User: What surface does this minibinder cover on its target, an AAA domain-containing protein from Gammaproteobacteria?

Target sequence: MDARDIANDYDALWRVMRDAKEGLVRIQVVPNPMRYILENFFAFTGNAQRFEDILQQLSAEDGTFRPLERFLNRGAHWDETNIAHIGWGQFNITYYLSKLEAVFQAVGHPEHYRLKMGLPEAQ

Starting binder: SLSPEELREEIEDHIYQLLWAVRQGLSSEKIKEAFRAAAEQMSDEELDIFEEAAREMMEEEAKDDPDLRKVLEIAFEALEEVRAKRAAAQ

The two are predicted to dock like this:
């Protein structure tokens, strides 16, 4: 197995995030790649807890994580609600990406999110 | 075609997303516009579920969270405006 192929697969997940930020993909394609990013990152860093446990802890402390937790759990079925598309469309992806960033911040790696999203270093 | 439980969950998610937006500095007017746009797409029965979910959150979660209280107050204003508009159209 080629190490570049593994790195390319992980970067492809982040490309979906970047494309979603730019409005180039529908939000329905985002939950599975986002979950795989978190799974791979936690595996890479040898984290003793699974990302689901961290997210559950965050959601218990701050309800604004609940929509992200449900988004990742529902995956391909998320698209079945009308309310998320009608009254919230311009904020949905911005919300989910902001919460993904907050997860990386909570586990001590905000720079990883910024690097993968092509963002400048925090000032 | 959402079950009442599924609709309630989606309404709660919407409220939490707007709570996040308030904390990012989104204006009350933008928050209200988002609630109004969603409420205008709901049936009267769905509006009842919306109100019930929002009142439960106000009673159970907003006591110690002034931002959540503000969001829920805006939600009630938007709900009242949509219902008034519908009553006037009948």
């Amino acid at each position: 197995m080629d190490a570049r192929d593994i790195a390319n697969d992980y970067d492809a997940l982040w490309r979906v995030m970047r494309d979603a930020k730019e409005g180039l993909v529908r939000i329905q394609v985002v939950p599975n790649p986002m979950r795989y990013i978190l799974e791979n990152f936690f595996a890479f860093t040898g984290n003793a807890q699974r990302f689901e446990d961290i997210l559950q802890q965050l959601s218990a402390e701050d309800g604004t994580f609940r929509p992200l937790e449900r988004f990742l759990n529902r995956g391909a079925h998320w698209d079945e609600t009308n309310i998320a598309h009608i009254g919230w469309g311009q904020f949905n992806i911005t919300y989910y990406l902001s919460k993904l960033e907050a997860v990386f911040q909570a586990v001590g790696h905000p720079e990883h999110y910024r690097l993968k999203m092509g963002l400048p270093e925090a000032q | 075609s959402l079950s009442p439980e599924e609709l309630r969950e989606e309404i709660e998610d919407h409220i939490y997303q707007l709570l996040w937006a308030v904390r990012q500095g989104l204006s009350s007017e933008k928050i209200k516009e988002a609630f109004r746009a969603a409420a205008e797409q709901m049936s009267d029965e769905e509006l009842d579920i919306f109100e019930e979910a929002a009142r439960e959150m106000m009673e159970e979660e907003a006591k110690d969270d002034p931002d959540l209280r503000k969001v829920l107050e805006i939600a009630f204003e938007a709900l009242e405006e949509v219902r008034a508009k519908r009553a006037a159209a009948q």

Reply: It covers several helices and their adjoining loops, mainly using its own first helix. The site includes the target's charged D62, R66, R70 and R74 and its aromatic W88, F91 and Y95. All structures and outcomes here are computed, not measured.

User: My colleague thinks E10->W, in the binder's first helix, weakens binding. Is that true?

Reply: Yes, the predictions agree. Tryptophan reaches the target's W78, I86 and W88, but gives up glutamate's salt bridge to R74. The added bulk apparently does not make up for the polar side chain it replaces.

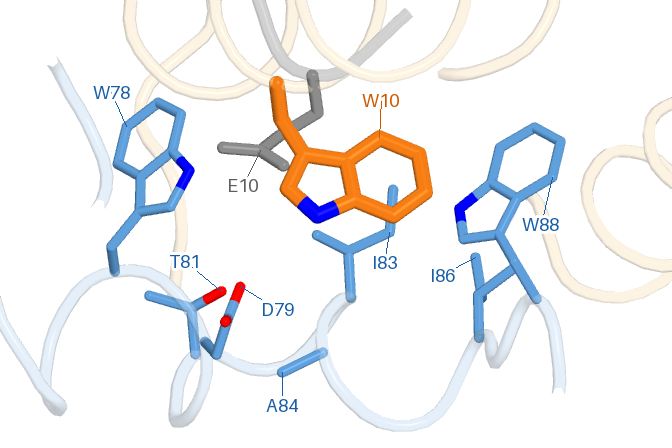
E10->W near target W78, I83, I86 and W88, with the old side chain gray, the new one orange and target residues blue. Dashes in these pictures mark polar contacts in a single prediction; the description keeps to bonds found in a majority of the models.

User: Would Q17->E, in the same helix, compromise the binder's hold?

Reply: Yes, the predicted hold weakens. Both side chains touch the target's P67 and Y95 and hydrogen-bond to Y96, so the contacts do not explain it. A negative charge may be costly among these largely nonpolar neighbours.

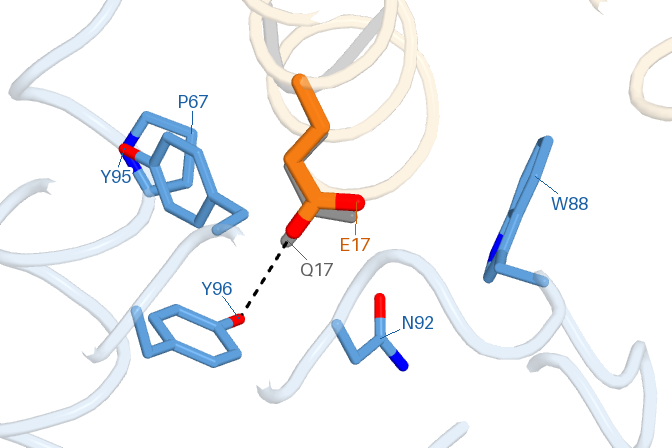
Q17->E with target P67, W88, Y95 and Y96.

User: How would binding shift with L2->H + D13->S?

Reply: It would probably not shift. Histidine, in the binder's opening loop, loses leucine's contact with target T81. Serine stays against P67 but drops the salt bridge to R70. Binder H14 gains a hydrogen bond to target W88, which may compensate. The starting design stays.

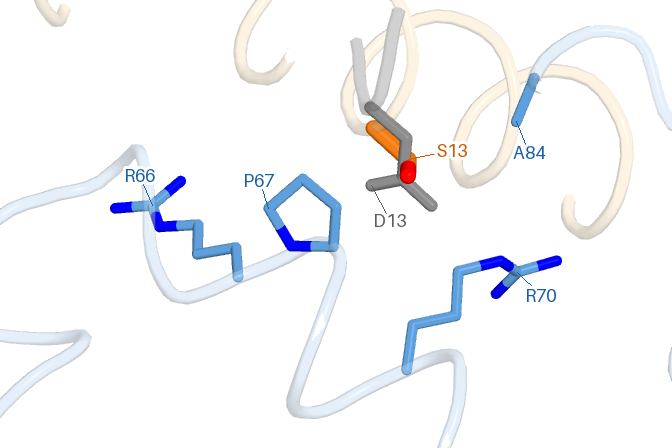
D13->S with target R66, P67 and R70.

User: Does Y16->I + L18->I + L26->F favour binding or disfavour it?

Reply: It disfavours it in the model. Tyrosine spans the target's G63, T64, R66 and P67, whereas isoleucine reaches only T64 and P67. Position 18 loses target W88, while loop position 26 keeps F91. Binder W20 also loses its hydrogen bond to target S98. Reduced coverage by the first helix is a plausible cause, though no mutation is isolated.

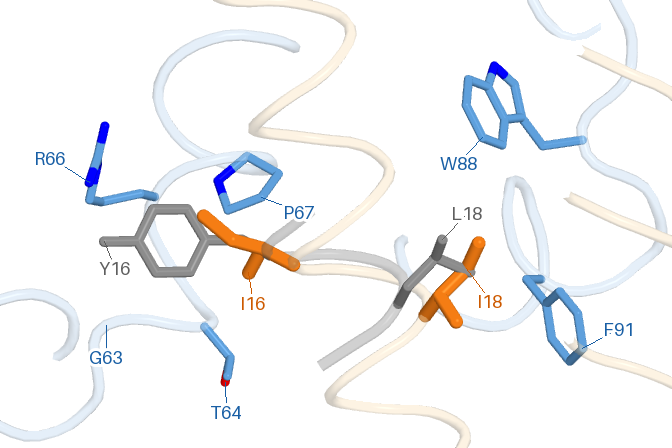
Y16->I and L18->I with target G63, T64, R66, P67 and W88.

User: Is L2->F + L26->S likely to strengthen binding?

Reply: No, it is predicted to be neutral. Phenylalanine adds target N82 to the T81 contact. Serine only grazes target F91, but binder L18 and A21 now meet that ring. Both loop positions seem tolerant, and the starting design remains the best design so far.

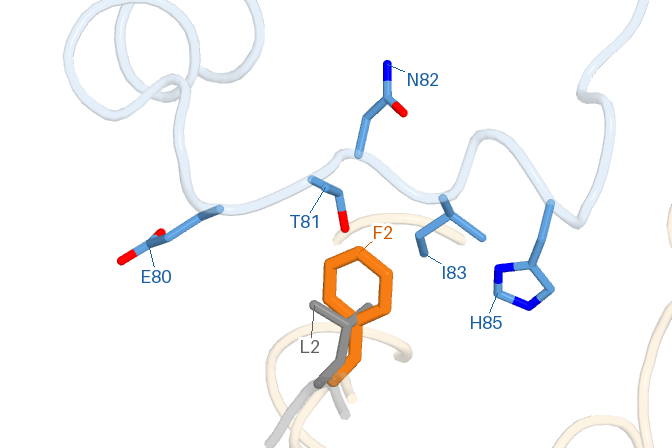
L2->F with target T81, N82 and I83.

User: Is my colleague correct that R23->V + E61->I binds more poorly?

Reply: Yes, predicted binding is far poorer, and the model cannot place the binder reliably. Valine cannot make R23's salt bridge to target D62. Binder E61, in the third helix, has no lasting contact with the target, so replacing it might affect the binder's own fold. Either mutation could be responsible.

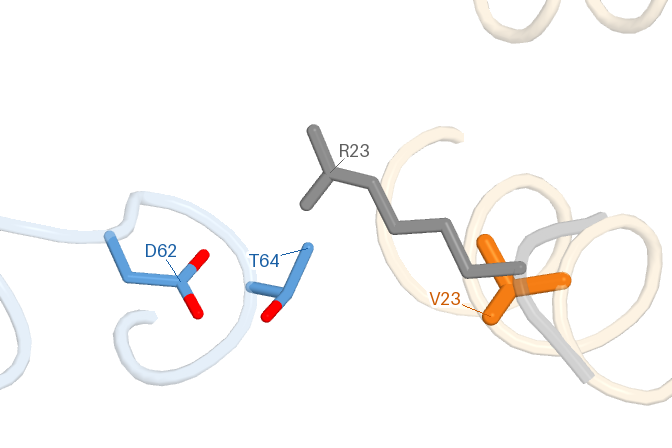
R23->V with target D62 and T64.

User: Would L18->Q + A34->M + Q41->M compromise the hold?

Reply: Unlikely; the predicted hold stays about the same. In the second helix, M34 rests against target G87 and W88, where alanine only brushes G87. Positions 18 and 41 keep their target partners, W88 and I86, while binder Q17 loses its hydrogen bond to target Y96. Gains and losses may cancel, and nothing is carried forward.

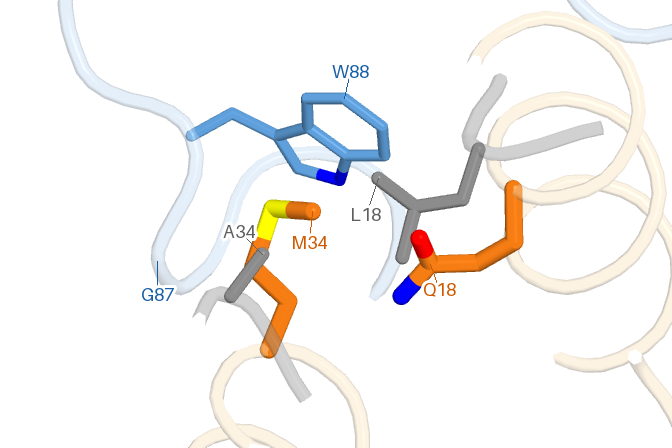
A34->M and L18->Q with target G87 and W88.

User: How would binding shift if the binder took on A38->P?

Reply: It is predicted to strengthen. Alanine makes no lasting target contact from the second helix, whereas proline sits against the target's I83 and G87. Binder H14 also gains contact with target A84, and W20 with W88. Proline often disrupts helices, but here its compact ring may fill a gap or usefully adjust the backbone. This becomes the best design so far.

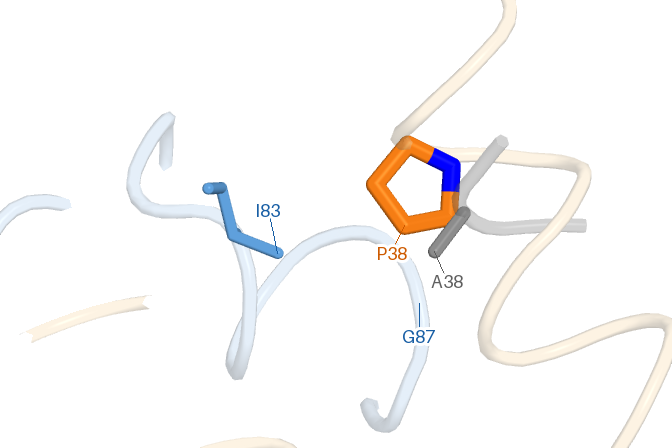
A38->P with target I83 and G87.

User: Does L19->F, in the first helix, favour binding?

Reply: It disfavours predicted binding. The larger ring finds no partner beyond the target T64 that leucine already touches. Neighbouring binder W20 loses target W88, although R23 regains its salt bridge to D62. The extra bulk may nudge the helix out of position.

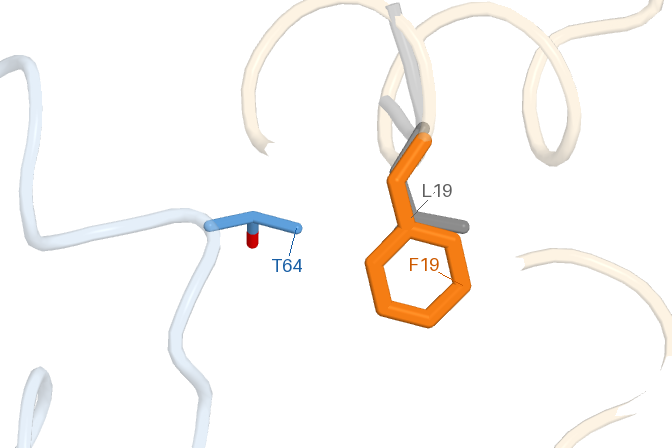
L19->F with target T64.

User: Is E12->L + Q17->E likely to strengthen binding?

Reply: No, the model expects weaker binding. Leucine loses E12's salt bridge to target R66, and binder E9 loses its own to R70. Glutamate at 17 keeps the hydrogen bond to target Y96 but not the one to W88. Since Q17->E is unfavourable alone in the starting design, the cost of E12->L is uncertain.

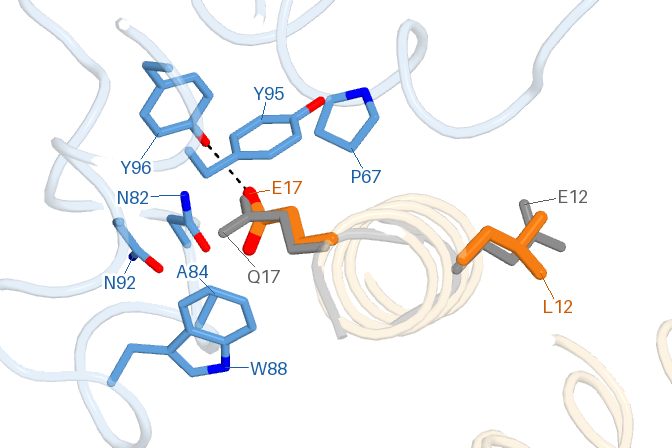
Q17->E and E12->L with target P67, W88, Y95 and Y96.

User: My colleague expects E10->Q to bind more poorly than the best design so far. Do you agree?

Reply: No, predicted binding is comparable. Glutamine gives up salt bridges to the target's R70 and R74, but stays against N82 and hydrogen-bonds to the backbone of I83. Given the tryptophan result, a slim polar side chain may matter more here than charge. The mutation is not kept in this round.

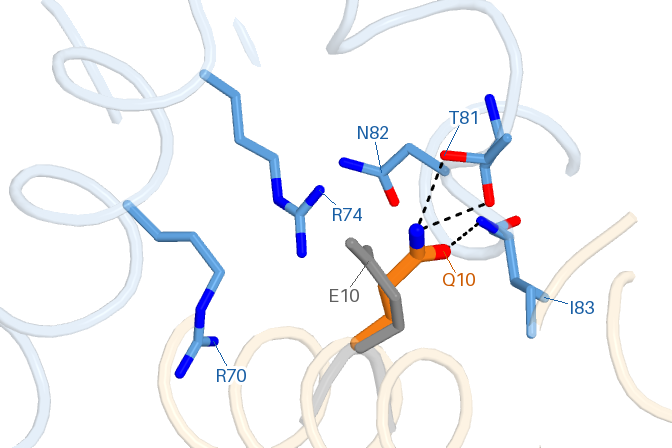
E10->Q with target R70, R74, N82 and I83.

User: Would L7->N + A21->P + Q41->M compromise the hold?

Reply: Yes, severely in the prediction, with no dependable binding arrangement. The original residues touch the target's I83, W88 and I86, respectively. Asparagine removes a hydrophobic side chain, and proline may distort the main binding helix. Q41->M also appears in a neutral variant, making the other two likelier suspects.

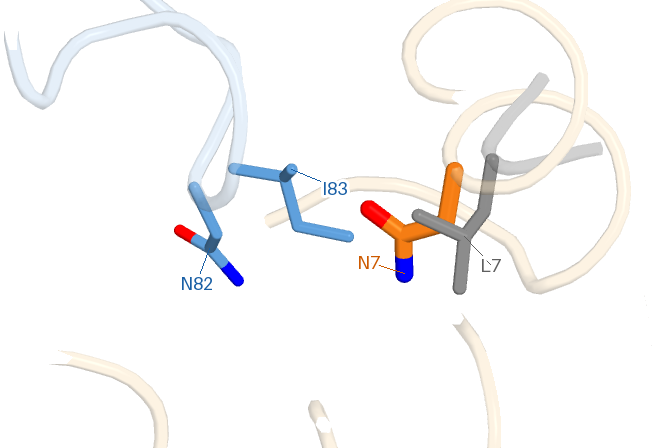
L7->N with target N82 and I83.

User: How would binding shift with Q17->M + L26->K?

Reply: The model shows little shift. Methionine trades hydrogen bonds to the target's W88 and Y96 for packing that extends to N92 and Y96. Lysine leaves target F91, which binder L18 and A21 now touch. Position 17 apparently tolerates a nonpolar side chain, but the best design so far is unchanged.

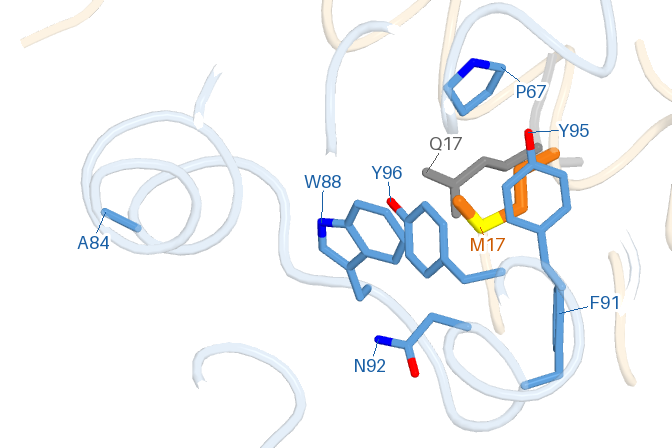
Q17->M with target P67, W88, N92, Y95 and Y96.

User: Does E10->Q + A34->L favour binding or disfavour it?

Reply: It favours predicted binding, and both mutations are carried forward. Glutamine keeps a hydrogen bond to target N82 without the salt bridges, while leucine reaches across target G87 and W88. Because E10->Q alone is neutral in the same design, leucine's nonpolar contact probably supplies the gain, though the two could cooperate.

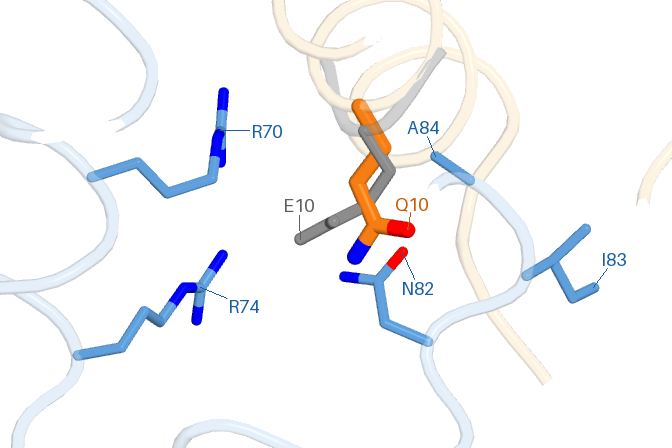
E10->Q with target R70, R74, N82 and I83.

User: Is Y16->V + L18->F + L34->K likely to strengthen binding?

Reply: No, predicted binding is far weaker. Valine loses the target's G63 and R66, and phenylalanine moves from W88 to F91. Position 34 swaps its packing against G87 and W88 for a backbone hydrogen bond to W88. Binder E9 and E12 also lose salt bridges. The blame cannot be divided, but both variants that shrink Y16 fare worse.

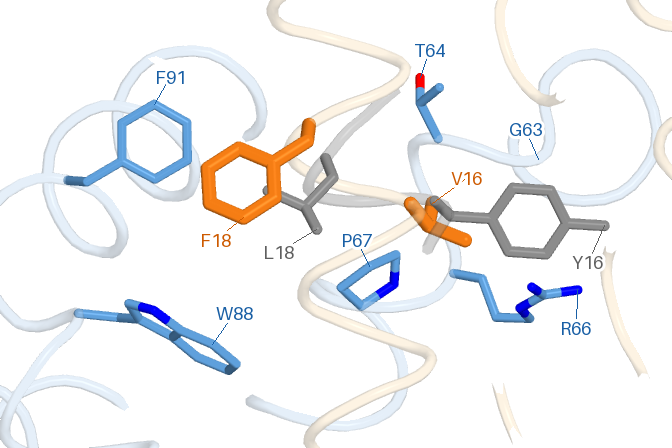
Y16->V and L18->F with target G63, R66, P67, W88 and F91.

User: My colleague thinks H14->V + Q17->I + A37->Q binds more poorly. Is that so?

Reply: No, it is predicted to bind more strongly, and all three mutations are kept. Valine gives up histidine's hydrogen bonds but nestles against the target's I83, A84 and W88. Isoleucine likewise loses hydrogen bonds, adding P67 and F91 to its contacts with W88 and Y95. Q37, in the second helix, reaches target W88, where alanine only skims I86. Nonpolar packing around these aromatic rings plausibly outweighs the lost bonds, though no single mutation can be credited.

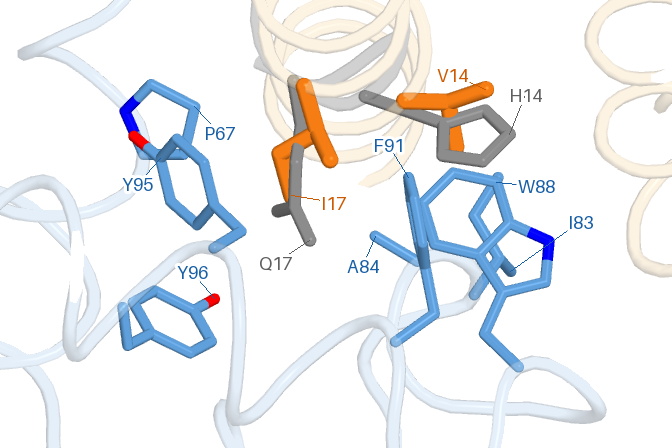
Q17->I and H14->V with target P67, I83, A84, W88, F91 and Y95.

User: Which design is best overall?

Reply: That last variant, which carries E10->Q + H14->V + Q17->I + A34->L + A37->Q + A38->P. It is predicted to bind far better than the starting design, with a confidently modelled interface.

Final binder: SLSPEELREQIEDVIYILLWAVRQGLSSEKIKELFRQPAEQMSDEELDIFEEAAREMMEEEAKDDPDLRKVLEIAFEALEEVRAKRAAAQ

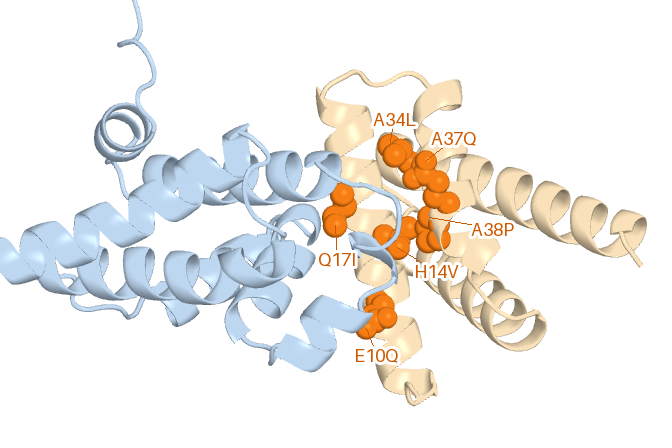
The final complex, with the target pale blue, the binder pale orange and side chains that differ from the start as orange spheres.

User: What does this target want from a binder?

Reply: The predictions favour nonpolar cover over the target's I83, W88, F91 and Y95. Binder V14, I17 and L18 supply it from the first helix, and L34 and P38 from the second, with Q37 alongside. Large aromatics carry the neighbouring surface: binder Y16 spans target G63, T64, R66 and P67, while W20, never varied, lies against T94, Y95 and K99 and hydrogen-bonds to S98.

Around this core, the modelled interface pairs the binder's acidic E9, E12 and D13 with the target's R70 and R74, and binder R23 with target D62. Binder position 10 suits glutamate or glutamine, and loop positions 2 and 26 appear permissive.

The predictions argue against tryptophan at binder position 10, glutamate at 17 and phenylalanine at 19. On less certain evidence from combined mutations, they also discourage shrinking Y16, placing lysine at 34 or proline at 21, making L7 polar, and removing the charges at 23 and 61.